Student: The target is a thioredoxin from Natronomonas, and the site sets an exposed tryptophan and a cysteine among acidic side chains, amides and an arginine. How does a binder cover the greasy part while still giving the polar groups partners? Here are the sequences.

Target: MSVTLKDFYADWCGPCKTQDPILEELAEDYPDVEFDKVDVDSEQDVANEYQVRSLPTLIVENDQGVVERFVGVTQRDDLETALGDAGA

Starting binder, a 94-residue minibinder: GKKKYSKEEAKEIFMKAAEEVAKEMGWDPKFYEKIADKIEKAVNKLSEEKLNELIDKAKKEIAKEEGVDEVGENFLQHPFFILRTIMSYIKQNQ

Co-folded model of the target and the binder:
């Protein structure tokens, strides 16, 4: 089962700066998870596909689809639960 | 729509969108001021025609998201798309 965490962000998103270190630390403990940063300014089609309308938006997904969606700064514990549910 | 906005109206549209997104996303006031300053400087340098092109681009994105052919004044209820439009333009033209 392939697990991805998509981080939808923009340079004009203040709270995204708070989210970044949380994801960096999480990634160290989940080397088999793909952490995919999506810039909503340059990848607008992807952001629209996932219906992103607020930032940051974090999406945990696997081969079967979206497992969990978070809007706003999301703490490690909630992300770990979603990663486990996705098969990580 | 076909409505043409004055430069002053267009400035208010983009500045209001930034304010609404900042409130919704809980931005730090100093960070908001930095972004608002960027938008104001960009709007002041752009022609009325260019500002209307950007508003029309935002309207097209909103219409597509809503599944309709076009939107009227209700596009103002979608500040995320309005803000992304001007900030994406600023980024590409720095």
């Amino acid at each position: 089962m392939s697990v991805t965490l998509k981080d939808f962000y923009a340079d004009w998103c203040g709270p995204c700066k708070t989210q970044d270190p949380i994801l960096e630390e999480l990634a160290e403990d989940y080397p088999d998870v793909e952490f995919d940063k999506v810039d909503v300014d340059s990848e607008q089609d992807v952001a629209n596909e996932y219906q992103v309308r607020s930032l940051p938006t974090l999406i945990v997904e696997n081969d079967q689809g979206v497992v969990e969606r978070f809007v706003g700064v999301t703490q490690r514990d909630d992300l770990e639960t979603a990663l486990g549910d996705a098969g990580a | 729509g076909k409505k043409k906005y004055s430069k002053e109206e267009a400035k208010e549209i983009f500045m209001k969108a930034a304010e609404e997104v900042a409130k919704e996303m809980g931005w730090d006031p100093k960070f908001y001021e930095k972004i608002a300053d960027k938008i104001e400087k960009a709007v002041n340098k752009l022609s009325e025609e260019k500002l209307n092109e950007l508003i029309d681009k935002a309207k097209k994105e909103i219409a597509k998201e809503e599944g309709v052919d076009e939107v009227g004044e209700n596009f103002l209820q979608h500040p995320f798309f309005i803000l992304r439009t001007i900030m994406s333009y600023i980024k590409q033209n720095q």

Tutor: The structures and the effect of each change are inferred from computation, not measured. At the start, the binder's W27, F31, I35, F80, L83, R84 and M87 surround the target's W12. Polar side chains reach the target's D11, D39, D41, Q44, N48 and R53. Each mutant is built on and compared with the best design so far, the reference.

Student: Can you tell me whether G72D with L83F damages the interface?

Tutor: Yes, predicted binding suffers badly, so neither change stays. Binder position 72, in a loop, has no lasting target contact either way. On helix 5, F83 lies against the target's W12 as L83 did, but the binder's F80 loses the target's S54 and L55, and R84 loses W12. The ring may crowd its neighbours, though replacing a flexible glycine could also matter.

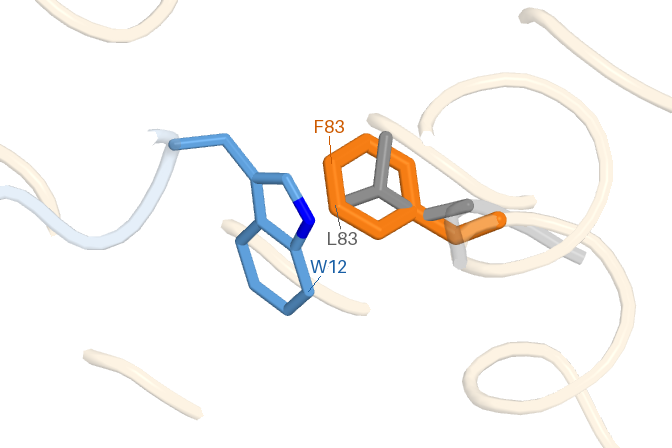
L83F beside the target's W12, with the old side chain gray, the new one orange and target residues blue. Only one of the repeated predictions is pictured each time, with dashes for its possible hydrogen bonds; the text counts only contacts that most of the models share.

Student: Does F31I reduce the binder's affinity?

Tutor: No, it raises predicted affinity, and this becomes the reference. On helix 2, F31 covers the target's W12, C13 and G14, whereas I31 rests on G14 and P15. The binder's W27 gains the target's L55, although F80 loses S54 and R84 loses W12. Perhaps the smaller side chain suits having bulky W27 nearby.

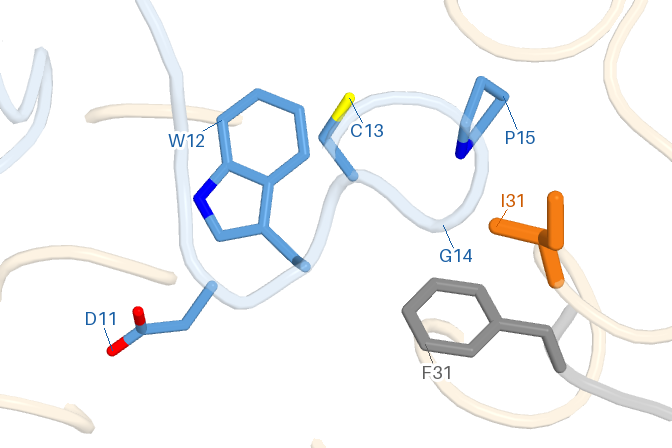
F31I with the target's W12, C13, G14 and P15.

Student: Does binding survive S88M intact?

Tutor: No, it is predicted to weaken sharply, so serine stays. S88, on helix 5, sits against the target's D41 and hydrogen bonds to Q44. Methionine keeps the D41 contact but loses the bond. A long, greasy side chain probably fits this polar spot poorly.

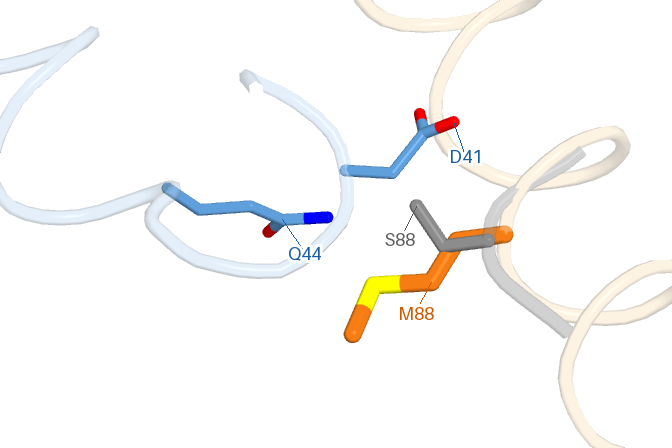
S88M with the target's D41 and Q44.

Student: Would E61H damage the interface?

Tutor: Yes, modelled binding suffers greatly, and the change is dropped. From helix 3, E61 hydrogen bonds to the target's N48, which histidine merely touches. The ring may lack the reach or angle that lets a carboxylate accept a bond from that amide. The binder's W27 also loses the target's L55, and I31 loses P15.

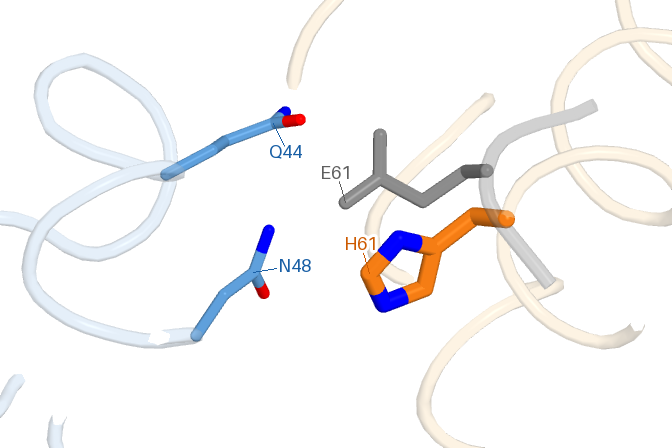
E61H with the target's Q44 and N48.

Student: Does K91Y lower affinity?

Tutor: Yes, predicted affinity falls steeply, so lysine remains. K91, on helix 5, forms salt bridges with the target's D11 and D39. Neutral tyrosine lies against D11 and W12 instead. Among other shifts, the binder's I35 and F80 lose W12, while W27 gains a hydrogen bond to the target's L55 backbone. The new contacts apparently cannot replace a positive charge between two acids.

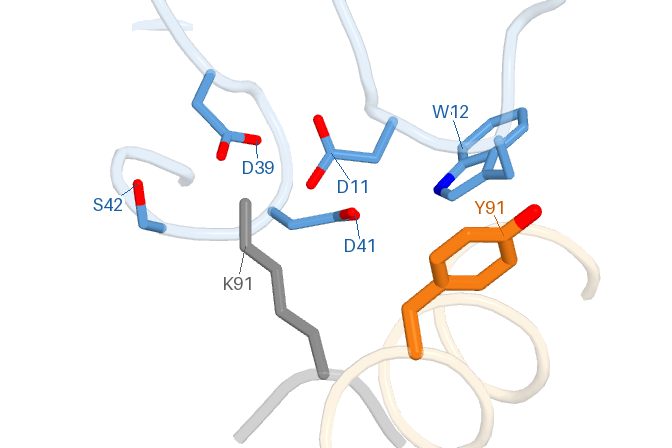
K91Y with the target's D11, W12 and D39.

Student: Does binding come through F80D with K91E intact?

Tutor: No, it weakens drastically in the prediction, and both are discarded. The binder has no reliable placement, so new contacts cannot be described. F80, on helix 5, normally lies against the target's W12, R53 and L55. Burying an acid there is plausibly costly, as is facing the target's D11 and D39 with glutamate, but their shares cannot be separated.

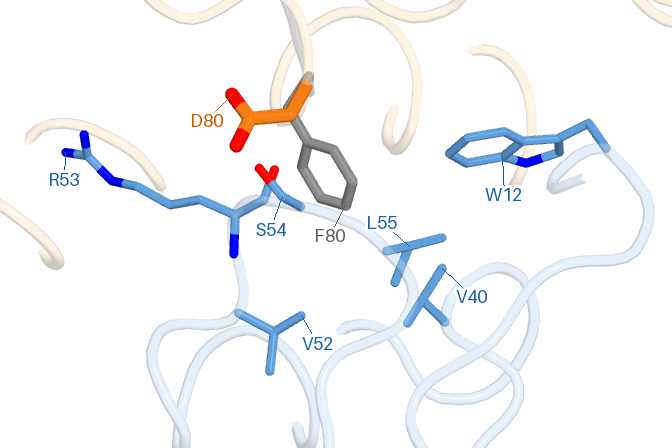
F80D with the target's W12, R53, S54 and L55.

Student: Can you tell me whether W27Q harms the interface?

Tutor: No, it is predicted to benefit binding and gives the new reference. In a binder loop, W27 leans on the target's W12, C13, P15 and L55. Glutamine trades that for hydrogen bonds to the backbone of W12 and G14. The binder's M25 shifts from the target's S54 and L55 to W12 and C13, and I31 loosens from G14. Exposed backbone here seems better served by an amide than by a large ring.

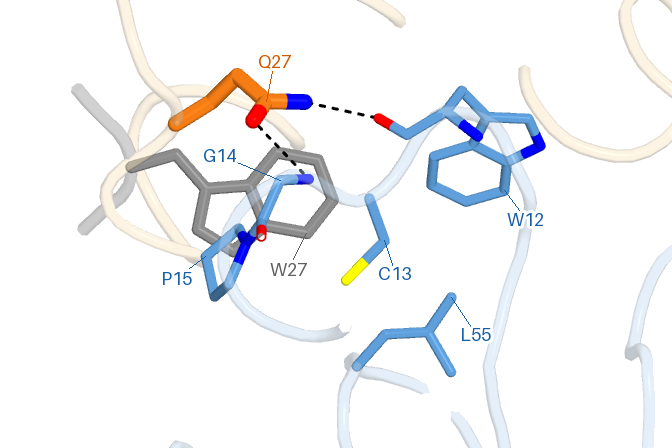
W27Q with the target's W12, C13, G14, P15 and L55.

Student: Does the binder's K41E reduce affinity?

Tutor: No, it leaves computed affinity about as is, and the reference stands. Neither side chain at this helix 2 position holds a target contact, which probably explains why reversing the charge matters so little.

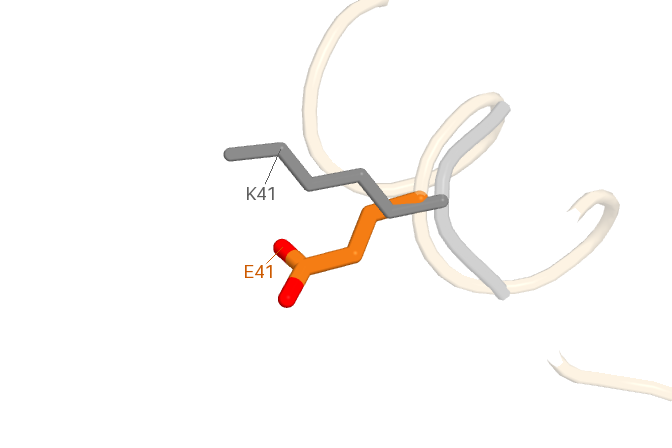
K41E, with no target residue close enough to be drawn.

Student: Does binding survive K64R?

Tutor: Yes, essentially intact in the prediction, though the change is not adopted. K64, on helix 3, makes no stable contact, while arginine reaches the target's N48. An added touch need not bring an advantage.

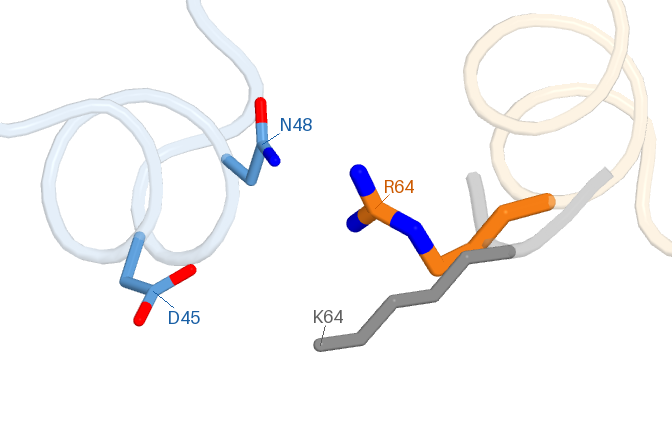
K64R with the target's D45 and N48.

Student: Would I31F with E65D damage the interface?

Tutor: No, modelled binding benefits, and the pair enters the reference. By now I31 only grazes the target's W12 and G14, whereas phenylalanine covers W12, C13, G14 and K17. On helix 3, the shorter D65 keeps the packing and salt bridge that E65 makes with the target's R53. The binder's R84 regains W12, and M25 loses it. The ring may be welcome again because Q27 leaves more room than W27, but neither change can be credited alone.

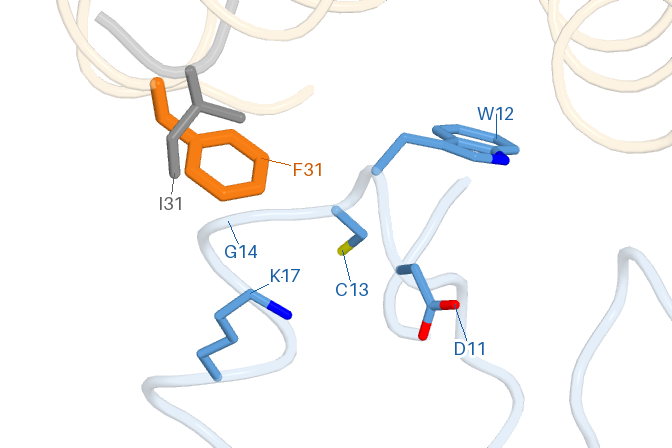
I31F with the target's W12, C13, G14 and K17.

Student: Do E61Y and F80M together reduce affinity?

Tutor: Yes, predicted affinity drops a long way, so both are left behind. Tyrosine lies against the target's Q44 and N48 without glutamate's hydrogen bond. F80 now spans the target's W12 and V52 through L55, and methionine misses V52 and L55. The binder's R84 also loses W12 and Q44. Either change could be responsible.

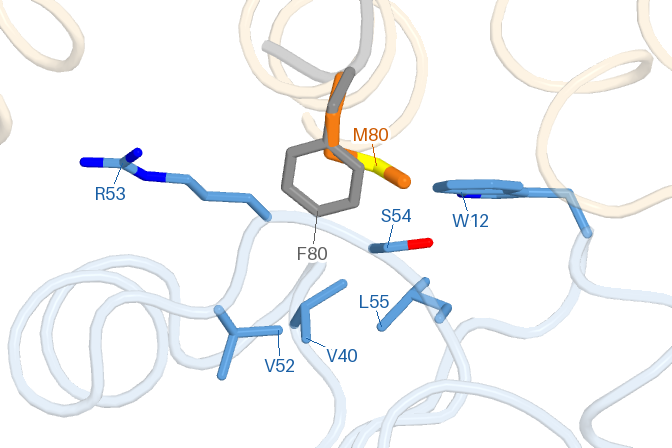
F80M with the target's W12, V52, R53, S54 and L55.

Student: Does binding stay intact with E24S and I35V?

Tutor: Yes, it is predicted to be about the same, and the reference is unchanged. E24, on helix 1, only brushes the target's S54, and serine has no persistent contact. On helix 2, valine still meets the target's W12 as isoleucine does, so a slightly smaller hydrophobic group seems sufficient.

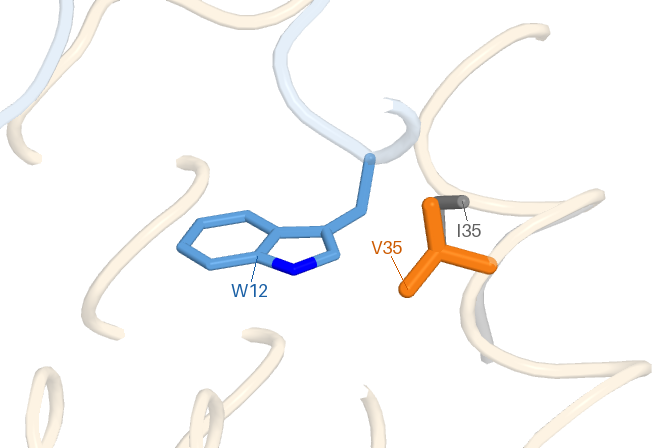
I35V with the target's W12.

Student: Can you tell me whether S88Q damages the interface?

Tutor: Yes, computed binding suffers, and serine is kept. In this reference, S88 hydrogen bonds to the target's D41 and Q44 and nestles against D41. Glutamine bonds to Q44 and the D41 backbone but loses that packing. Taken with the methionine result, this suggests that small size matters as well as polarity.

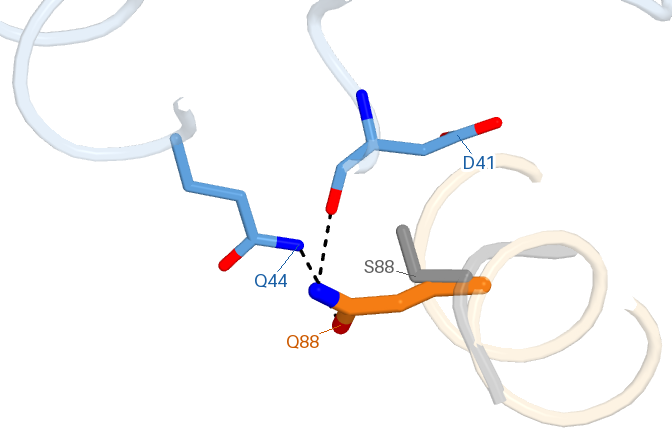
S88Q with the target's D41 and Q44.

Student: Does Q27K with S88N lower affinity?

Tutor: Yes, it lowers predicted affinity greatly, and neither is retained. Lysine loses glutamine's bonds to the target's W12 and G14 backbone and finds no steady replacement. Asparagine hardly reaches the target's D41 and Q44. Two sets of hydrogen bonds vanish together, so the cost cannot be assigned to one.

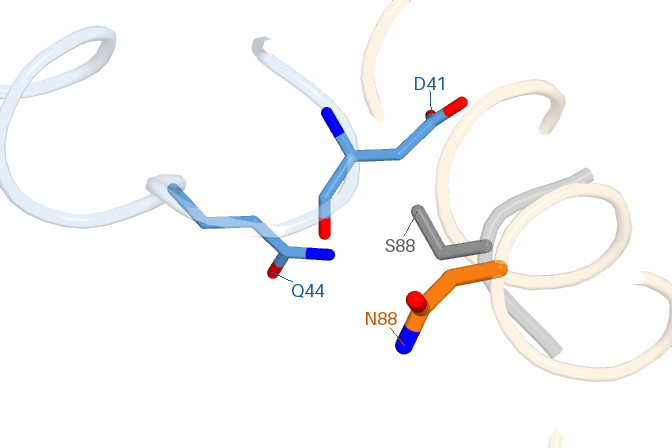
S88N with the target's D41 and Q44.

Student: Does binding survive G26R with R84S intact?

Tutor: No, modelled binding weakens severely, so the pair is set aside. G26, in a loop, skims the target's P15, and arginine there holds no contact. R84, on helix 5, lies along the target's W12, V40 and Q44 and hydrogen bonds to N48. Serine makes only faint contacts, and the binder's S88 loses its bond to Q44. Losing arginine's reach is a plausible cause, though the loop may also need its glycine.

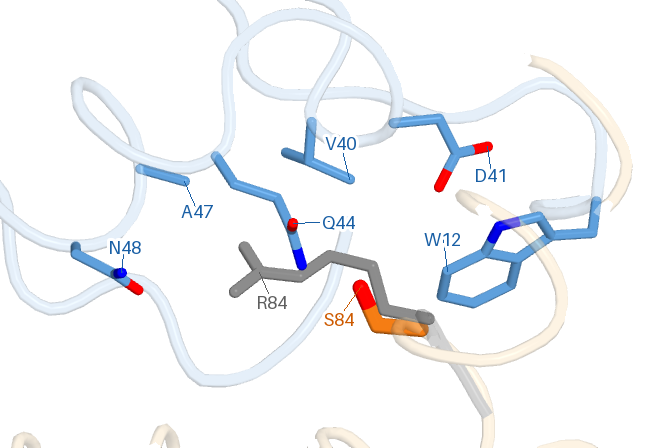
R84S with the target's W12, V40, Q44 and N48.

Student: Would F80L harm the interface?

Tutor: Yes, predicted binding suffers heavily, and phenylalanine stays. Leucine keeps the target's W12, R53, S54 and L55 but misses V52. The binder's Q27 and F31 lose their hold on the target's G14, and R84 loses W12, although K57 gains a bond to Q44. Being hydrophobic is apparently not enough, and the broad ring may help seat the whole interface.

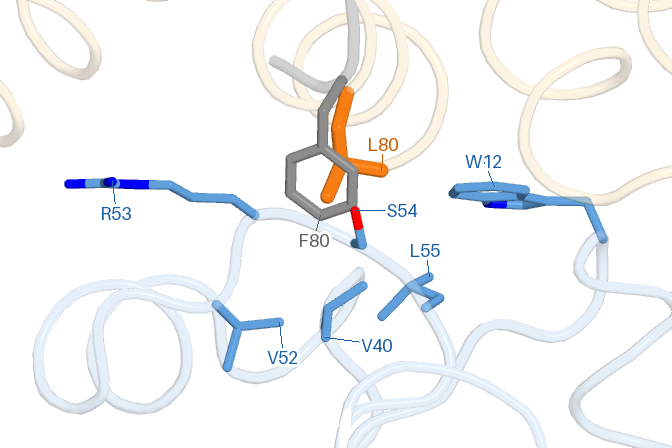
F80L with the target's W12, V52, R53, S54 and L55.

Student: Which design comes out best overall?

Tutor: The reference made by I31F with E65D. With phenylalanine restored, it differs from the start only by W27Q and E65D. Its modelled interface is confident, and its predicted binding is far better than the start's.

Final binder: GKKKYSKEEAKEIFMKAAEEVAKEMGQDPKFYEKIADKIEKAVNKLSEEKLNELIDKAKKEIAKDEGVDEVGENFLQHPFFILRTIMSYIKQNQ

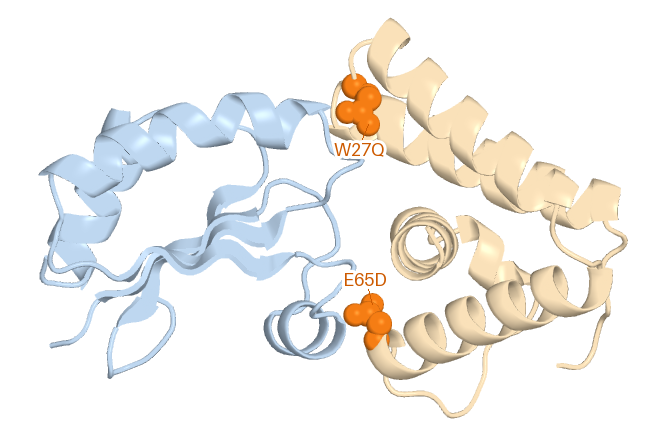
The final complex, with the target pale blue, the binder pale orange and the side chains that differ from the start as orange spheres.

Student: What does this target want from a binder?

Tutor: The predictions favor a hydrophobic collar around the target's W12, made from the binder's F31, I35, F80, L83 and M87. Position 80 does best as phenylalanine, while 35 seems to accept valine. The preference at 31 appears to depend on its neighbours.

Around that collar, they favor well-fitted polar partners: glutamine at 27 for the target's W12 and G14 backbone, glutamate at 61 for N48, a small serine at 88 for D41 and Q44, and lysine at 91 for D11 and D39. The best design also keeps an acid at 65 for the target's R53 and a long arginine at 84, though neither is tested alone.

They argue against rings at 61 or 91, larger side chains at 88, and a smaller or charged residue at 80. Extra contact seldom makes up for a lost hydrogen bond or salt bridge here.